# Minibinder design against a Rhodothermales gamma-glutamylcyclotransferase family protein

The target is a gamma-glutamylcyclotransferase family protein from Rhodothermales.

Target sequence: MTNAPSHLMTYGSLMQATGMQQKLGVAPQLAFEAPCHVHGRLYDLGDFPGAVPVQEGAGDDEDATVQGELYRLRSTNVLTRIDQYEGYDPNRESASLFVRRPVIAKPMDIRAWIYWYNGSVDGVPVVESGQWPAGHQGAA

Starting binder sequence: MKRREISFEELLEIFRAALRGEVVRVDLSDDDYIEVFPIVSENGKEYLVIISRKDGKFRRPVIEV

Structure prediction before any mutation:
Amino acid sequence: MTNAPSHLMTYGSLMQATGMQQKLGVAPQLAFEAPCHVHGRLYDLGDFPGAVPVQEGAGDDEDATVQGELYRLRSTNVLTRIDQYEGYDPNRESASLFVRRPVIAKPMDIRAWIYWYNGSVDGVPVVESGQWPAGHQGAA
Amino acid sequence: MKRREISFEELLEIFRAALRGEVVRVDLSDDDYIEVFPIVSENGKEYLVIISRKDGKFRRPVIEV
């Protein structure tokens, strides 16, 4: 039994409603399991969000969450294509747009891969709800 | 670095290189860039992924070719 996550948490442009999983050809390899959340802070980067980890036990940051979707990976091969899309290069992590890391998906407490934003968040708006897309719930 | 402009001819050449399987990055300034690369979906369709950062905002269109 491996310690590598067998799941993926998505919170942005790879969630089901975007259609991007099908466009990238990864949908057959992603089995949706449930909505989930992780500890983290969500930022509005423009056309897509970026989450950053928060320090465990850091007061008000302890409550910061990112809402998303939990998928089981039918094949680890899919991570290569998702890494490309997210701009993650494991051989040059400091140059990566996002970095892939393990995280605990709540409330089920399942280890999952997540893509953390790897750039500066100085001056970047916080998405206070932790849910993308930001702001109001669409058409009023 | 001052903002660099890309001509239409340069943009076409970037797309051609990406369609040959290259990851092509062009820095527009110290903070802004365009990066283009191909993805072939499982049904054999080919797409270009275009990542750009301009004026502090990111875009990532995916275009079928």
């Amino acid at each position: 039994m491996t310690n590598a996550p067998s799941h993926l948490m998505t919170y942005g442009s790879l969630m089901q409603a975007t259609g991007m999983q099908q466009k990238l050809g990864v949908a057959p390899q992603l089995a949706f399991e449930a909505p989930c959340h992780v500890h983290g802070r969500l930022y509005d980067l423009g056309d897509f969000p970026g989450a950053v980890p928060v320090q465990e036990g850091a007061g008000d940051d302890e409550d910061a969450t990112v809402q998303g979707e939990l998928y089981r990976l039918r094949s680890t091969n899919v991570l290569t294509r998702i890494d490309q899309y997210e701009g993650y290069d494991p051989n040059r992590e400091s140059a990566s747009l996002f970095v892939r890391r393990p995280v605990i998906a709540k409330p089920m407490d399942i280890r999952a891969w997540i893509y953390w934003y790897n750039g500066s968040v100085d001056g970047v708006p916080v998405v206070e709800s932790g849910q993308w897309p930001a702001g109001h719930q669409g058409a009023a | 670095m001052k903002r660099r402009e890309i001509s239409f001819e340069e943009l076409l050449e970037i797309f051609r290189a990406a369609l040959r399987g290259e990851v092509v990055r062009v820095d527009l300034s110290d903070d802004d860039y365009i990066e283009v690369f191909p993805i072939v979906s499982e049904n054999g369709k080919e797409y270009l992924v275009i990542i750009s950062r301009k004026d502090g905002k990111f875009r990532r269109p995916v275009i079928e070719v």

All structures here are computed, and each mutation's effect is inferred from how a prediction rates the interface, not from measurement.

## 1. Ser41Val

Ser41Val has a neutral predicted effect, so the starting design remains the baseline, the best design so far. In the binder's second strand, serine only grazes target Lys23, Leu24, Gly25 and Arg81. Valine packs against Leu24, a reasonable hydrophobic pairing that brings no apparent gain.

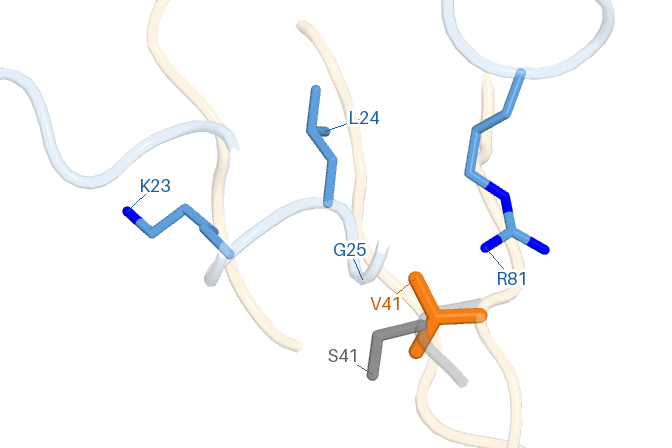
Ser41Val beside target Lys23, Leu24, Gly25 and Arg81, with the old side chain gray, the new one orange and target residues blue. These views use one predicted model apiece and draw its polar contacts as dashes; some don't hold up in repeat predictions, and the text doesn't count them.

## 2. Phe58Arg

The predicted effect of Phe58Arg is strongly negative, and the baseline stays. Phe58, in the binder's fourth strand, packs against target Phe48, Leu97 and Tyr117 while its backbone hydrogen-bonds to Leu45 and Asp47. With arginine, the model cannot place the binder reliably. A flexible, charged side chain is probably a poor substitute for a ring on this largely hydrophobic patch.

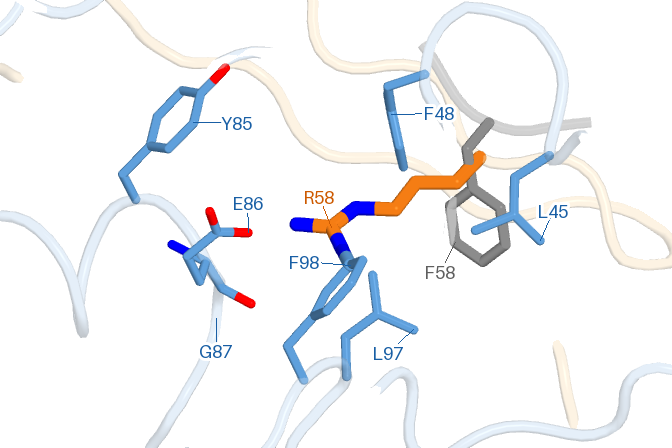
Phe58Arg, shown with target Leu45, Phe48, Tyr85, Glu86, Gly87, Leu97 and Phe98.

## 3. Pro61Ile

Pro61Ile has a positive predicted effect and becomes the baseline. Neither residue at this fourth-strand position keeps contact with the target, but the binder shifts. Its Tyr33 now packs on target Ala95 and hydrogen-bonds to that residue's backbone, while its Arg25 approaches the like-charged target Arg92. Binder Ile39 and Val40 let go of target Arg81, and binder Phe58 loses its backbone bond to Leu45.

Isoleucine suits strands and restores the backbone NH that proline lacks, so the benefit may come indirectly, through the strand's shape.

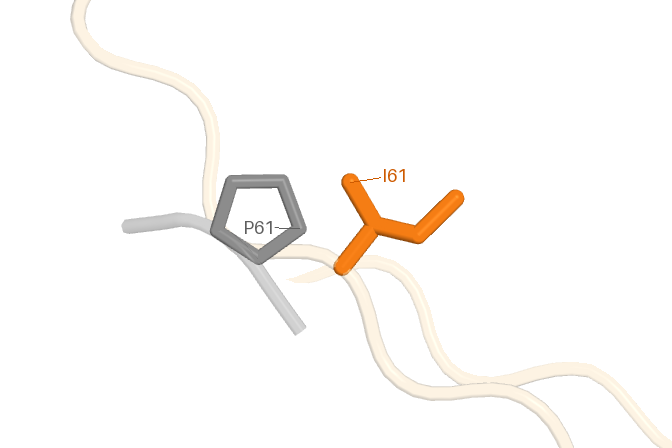
Pro61Ile, with no target residue near enough to draw.

## 4. Phe58Leu

For Phe58Leu, the predicted effect is strongly negative, and the mutation is dropped. In the baseline, the ring lies against target Ala95, Ser96, Leu97, Tyr117 and Gly119. Leucine instead packs on Leu45, Phe48 and Tyr117, with backbone bonds to Leu45 and Asp47.

The binder moves again: its Val40 regains the bond to target Arg81 and its Ile39 meets Gln84 and Tyr85, but its Tyr33 leaves Ala95. Taken with the arginine variant, this suggests that position 58 needs a broad aromatic face, beyond hydrophobicity alone.

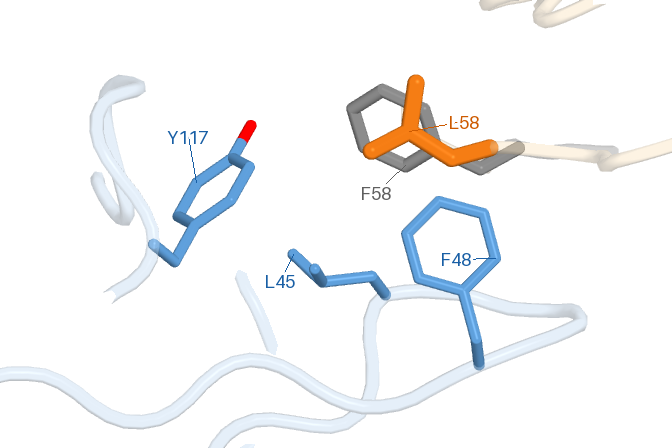
Phe58Leu near target Leu45, Phe48 and Tyr117, with the old binder laid onto the new pose.

## 5. Arg53Tyr

Arg53Tyr is rejected, with a large negative predicted effect. Arg53, in the binder's third strand, only brushes target Ser94 and Ala95, yet the tyrosine variant has no dependable docked position. Such light contacts do not explain so large a loss.

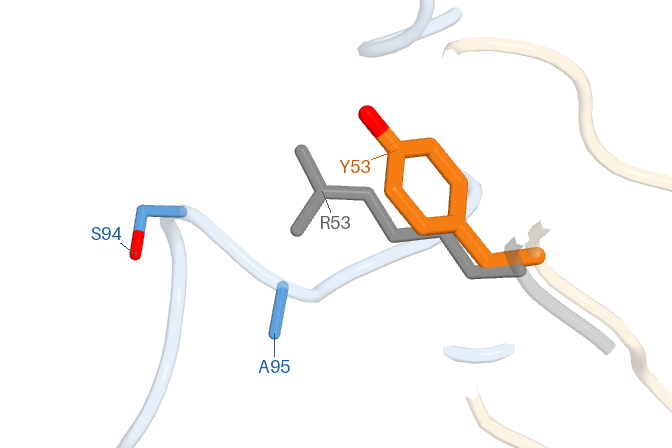
Arg53Tyr next to target Ser94 and Ala95.

## 6. Asp30Leu

The predicted effect is negative for Asp30Leu, leaving the baseline in place. This binder loop aspartate sits just within reach of target Arg92, whereas leucine makes no lasting contact. Losing a weak charge attraction, or exposing a greasy side chain on a loop, could account for the decline.

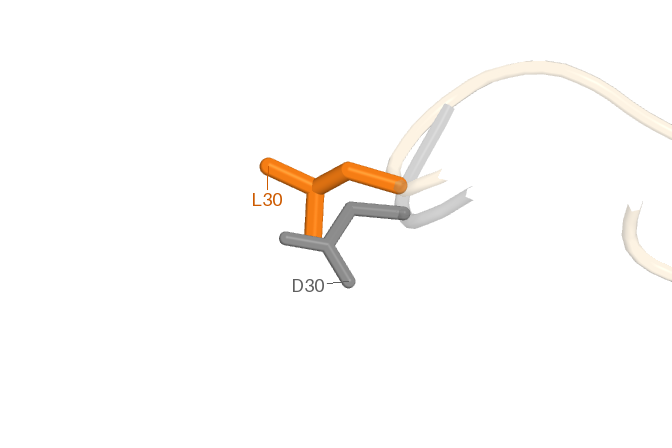
Asp30Leu, with the old binder laid onto the new pose and no target residue within drawing range.

## 7. Pro38Lys

With Pro38Lys, the predicted effect is positive, and the baseline now carries both this mutation and Pro61Ile. Neither proline nor lysine at this second-strand position holds on to the target, so contacts do not explain the gain. Lysine may allow a more regular strand between the binder's interface residues Phe37 and Ile39, while being comfortable in water.

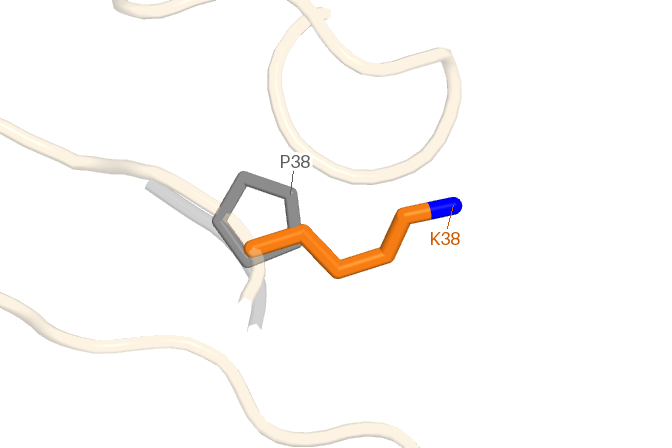
Pro38Lys, with no target residue close enough to show.

## 8. Leu12Gln

Leu12Gln makes little predicted difference and is not kept. The position lies in the binder's first helix and engages the target with neither side chain. Elsewhere, binder Glu42 stops packing on target Gln22, at no evident cost.

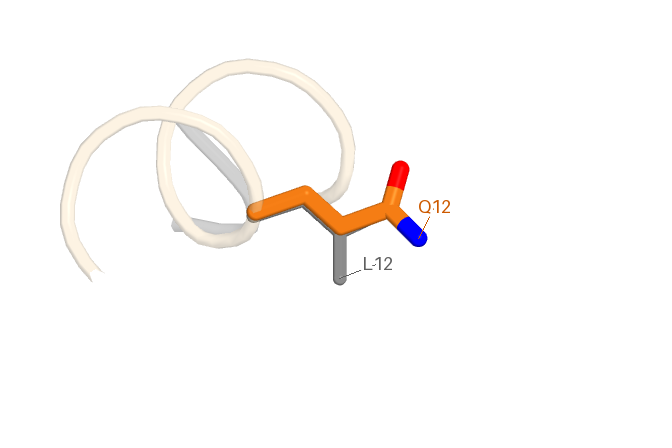
Leu12Gln, with no target residue nearby to draw.

## 9. Arg60Ile

A strongly negative predicted effect rules out Arg60Ile. From the binder's fourth strand, Arg60 forms a salt bridge with target Glu86, hydrogen-bonds to Ser13 and the Tyr85 backbone, and packs on Phe48, Tyr85 and Leu97. The isoleucine variant yields no trustworthy complex. This site appears to need arginine's combination of a long stem for packing and a charged, hydrogen-bonding tip, which a short, nonpolar side chain cannot supply.

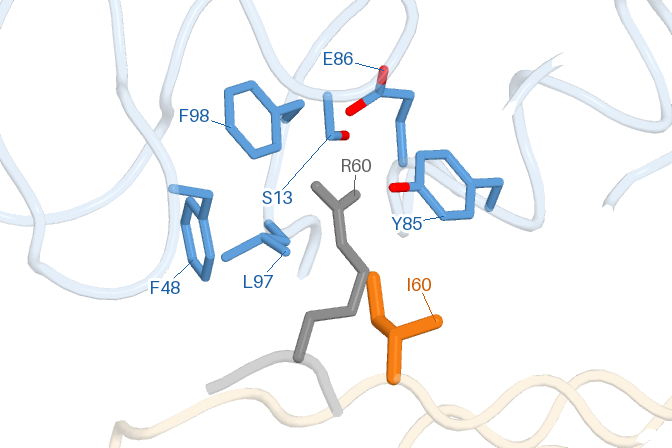
Arg60Ile among target Ser13, Phe48, Tyr85, Glu86, Leu97 and Phe98.

## 10. Asn43Asp

The predicted effect of Asn43Asp is negligible, so the baseline holds. This binder loop position has no persistent target contact before or after, which fits its tolerance of an added negative charge.

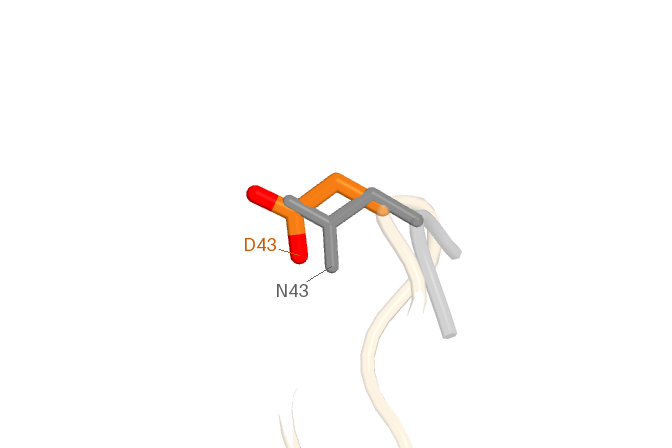
Asn43Asp, with no target residue in range to draw.

## 11. Arg53Gln

Arg53Gln has a negative predicted effect and is set aside. Binder Arg53 lightly touches target Ser94 and Ala95, and glutamine grazes only Ala95. The penalty is smaller than with tyrosine. Both replacements remove a positive charge and shorten the reach, so either property may matter, though the contacts cannot settle the cause.

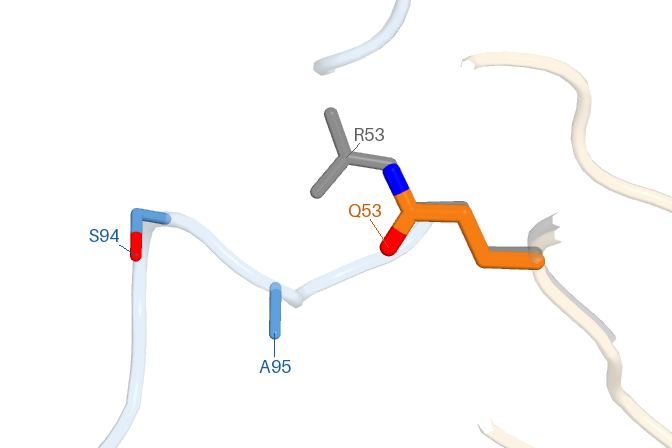
Arg53Gln alongside target Ser94 and Ala95.

## 12. Arg3Lys

Arg3Lys is neutral in the prediction and is not carried forward. The swap preserves the charge in a loop near the binder's N-terminus, where neither residue stays in contact with the target.

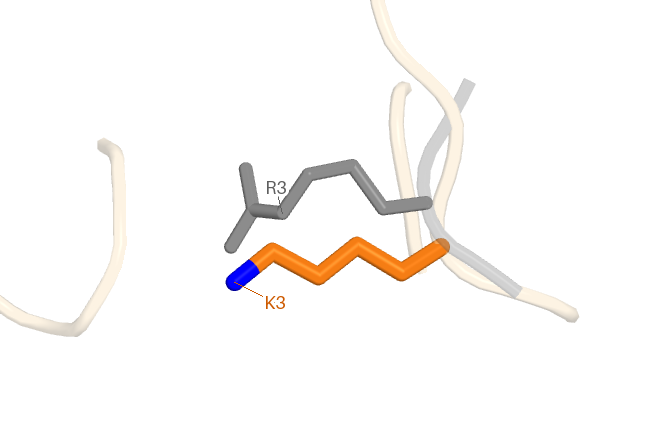
Arg3Lys, with no target residue sufficiently close to draw.

## 13. Asp27Ala

Asp27Ala leaves the prediction essentially unchanged, and the baseline stands. In the binder's first strand, aspartate makes a glancing contact with target Arg92 that alanine lacks. Binder Arg25 also stops packing on Arg92, while binder Arg59 gains a salt bridge to target Asp47. These changes may offset one another, or may each matter little.

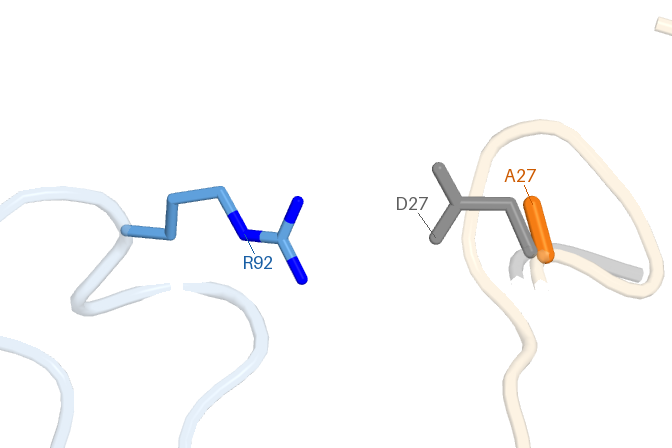
Asp27Ala near target Arg92.

## 14. Ile39Val

No appreciable predicted effect follows from Ile39Val, so isoleucine stays. In the binder's second strand, Ile39 packs on target Lys23 and Leu24, while valine packs on Leu24 and Arg81. Both are branched, nonpolar residues that cover Leu24, which probably makes them interchangeable here.

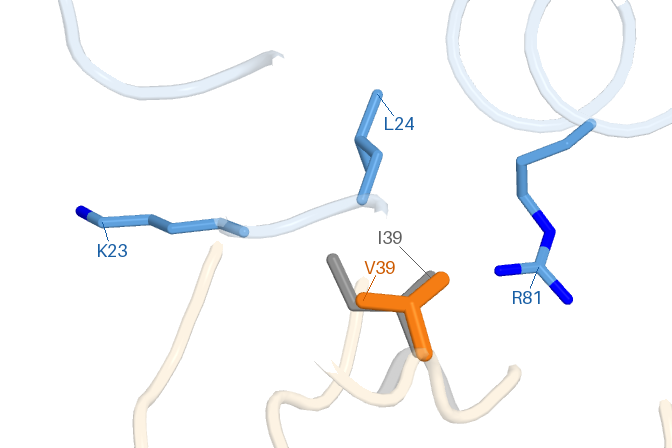
Ile39Val with target Lys23, Leu24 and Arg81.

## 15. Lys38Trp

The predicted effect of Lys38Trp is strongly negative, and lysine is retained. Neither residue maintains a target contact, but nearby binder residues lose theirs. Ile39 no longer packs on target Lys23, Ser41 loses its backbone hydrogen bond to Lys23, and Glu42 stops packing on Gln22. The bulky ring may disturb how the second strand meets the target's helix. Simply avoiding proline at position 38 therefore seems insufficient.

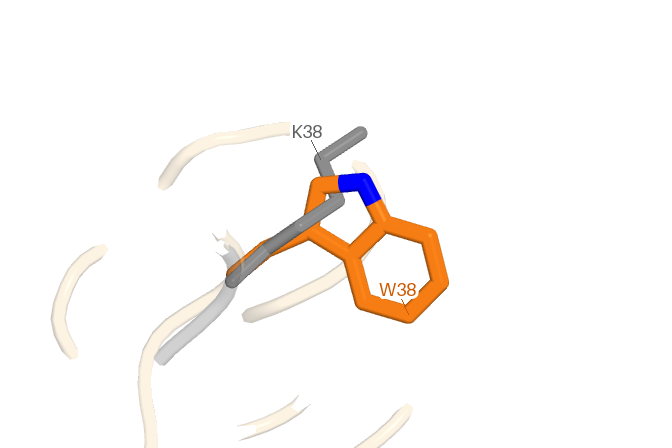
Lys38Trp, with no target residue near enough to include.

## 16. Ile39Glu

Ile39Glu has a negative predicted effect and is not adopted. Glutamate at this binder position still packs on target Leu24 and adds a salt bridge to Arg81, but gives up the packing on Lys23. Valine also gives up Lys23 without penalty, so the likelier cost is placing a charge against hydrophobic Leu24, which the salt bridge does not repay.

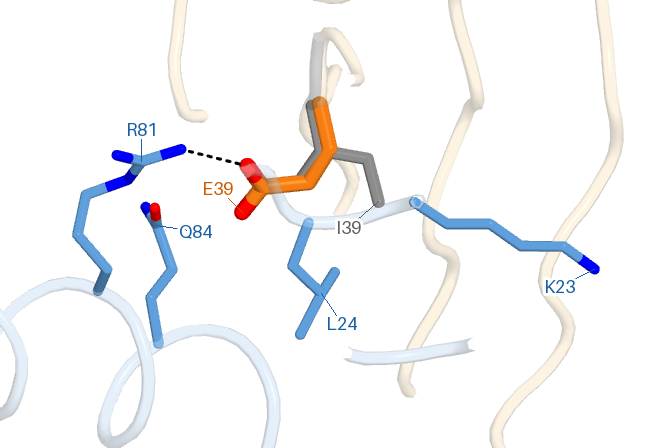
Ile39Glu beside target Lys23, Leu24, Arg81 and Gln84.

## The resulting design

The best design overall is Pro38Lys + Pro61Ile. Its predicted effect relative to the start is strongly positive, and its interface is modelled with confidence.

Final binder sequence: MKRREISFEELLEIFRAALRGEVVRVDLSDDDYIEVFKIVSENGKEYLVIISRKDGKFRRIVIEV

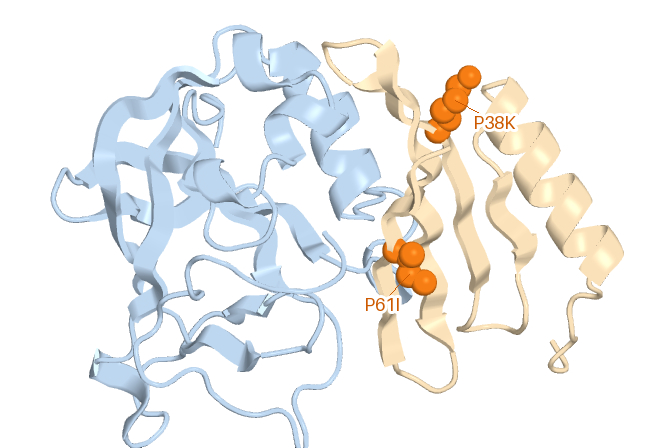
The whole final complex, with the target pale blue, the binder pale orange and the side chains that differ from the start as orange spheres.

## What this target wants from a binder

The predictions favor keeping two anchors on the binder's fourth strand. Arg60 reaches target Ser13, Tyr85 and Glu86 with its charged tip, and Phe58 lays an aromatic ring against Leu97, Tyr117 and their neighbors. They also favor a branched hydrophobic residue, isoleucine or valine, at binder position 39 over target Leu24.

In the final model, binder Ser41 and Glu42 make backbone hydrogen bonds with target Lys23 and Gln22, respectively. Further packing pairs binder Tyr33 with target Ala95, Phe37 with Gln84, Tyr47 with Lys23, Val49 with Tyr85, Ile51 with Leu97 and Val62 with Met20. Apart from position 41, which tolerates valine, these binder positions are untested.

Residues with little or no target contact matter too. The predictions favor Lys38 and Ile61 over the original prolines, along with keeping Arg53 and Asp30, while binder positions 3, 12, 27 and 43 tolerate the substitutions tried. They argue against replacing either anchor, putting tryptophan at 38, or trading the nonpolar side chain at 39 for a salt bridge.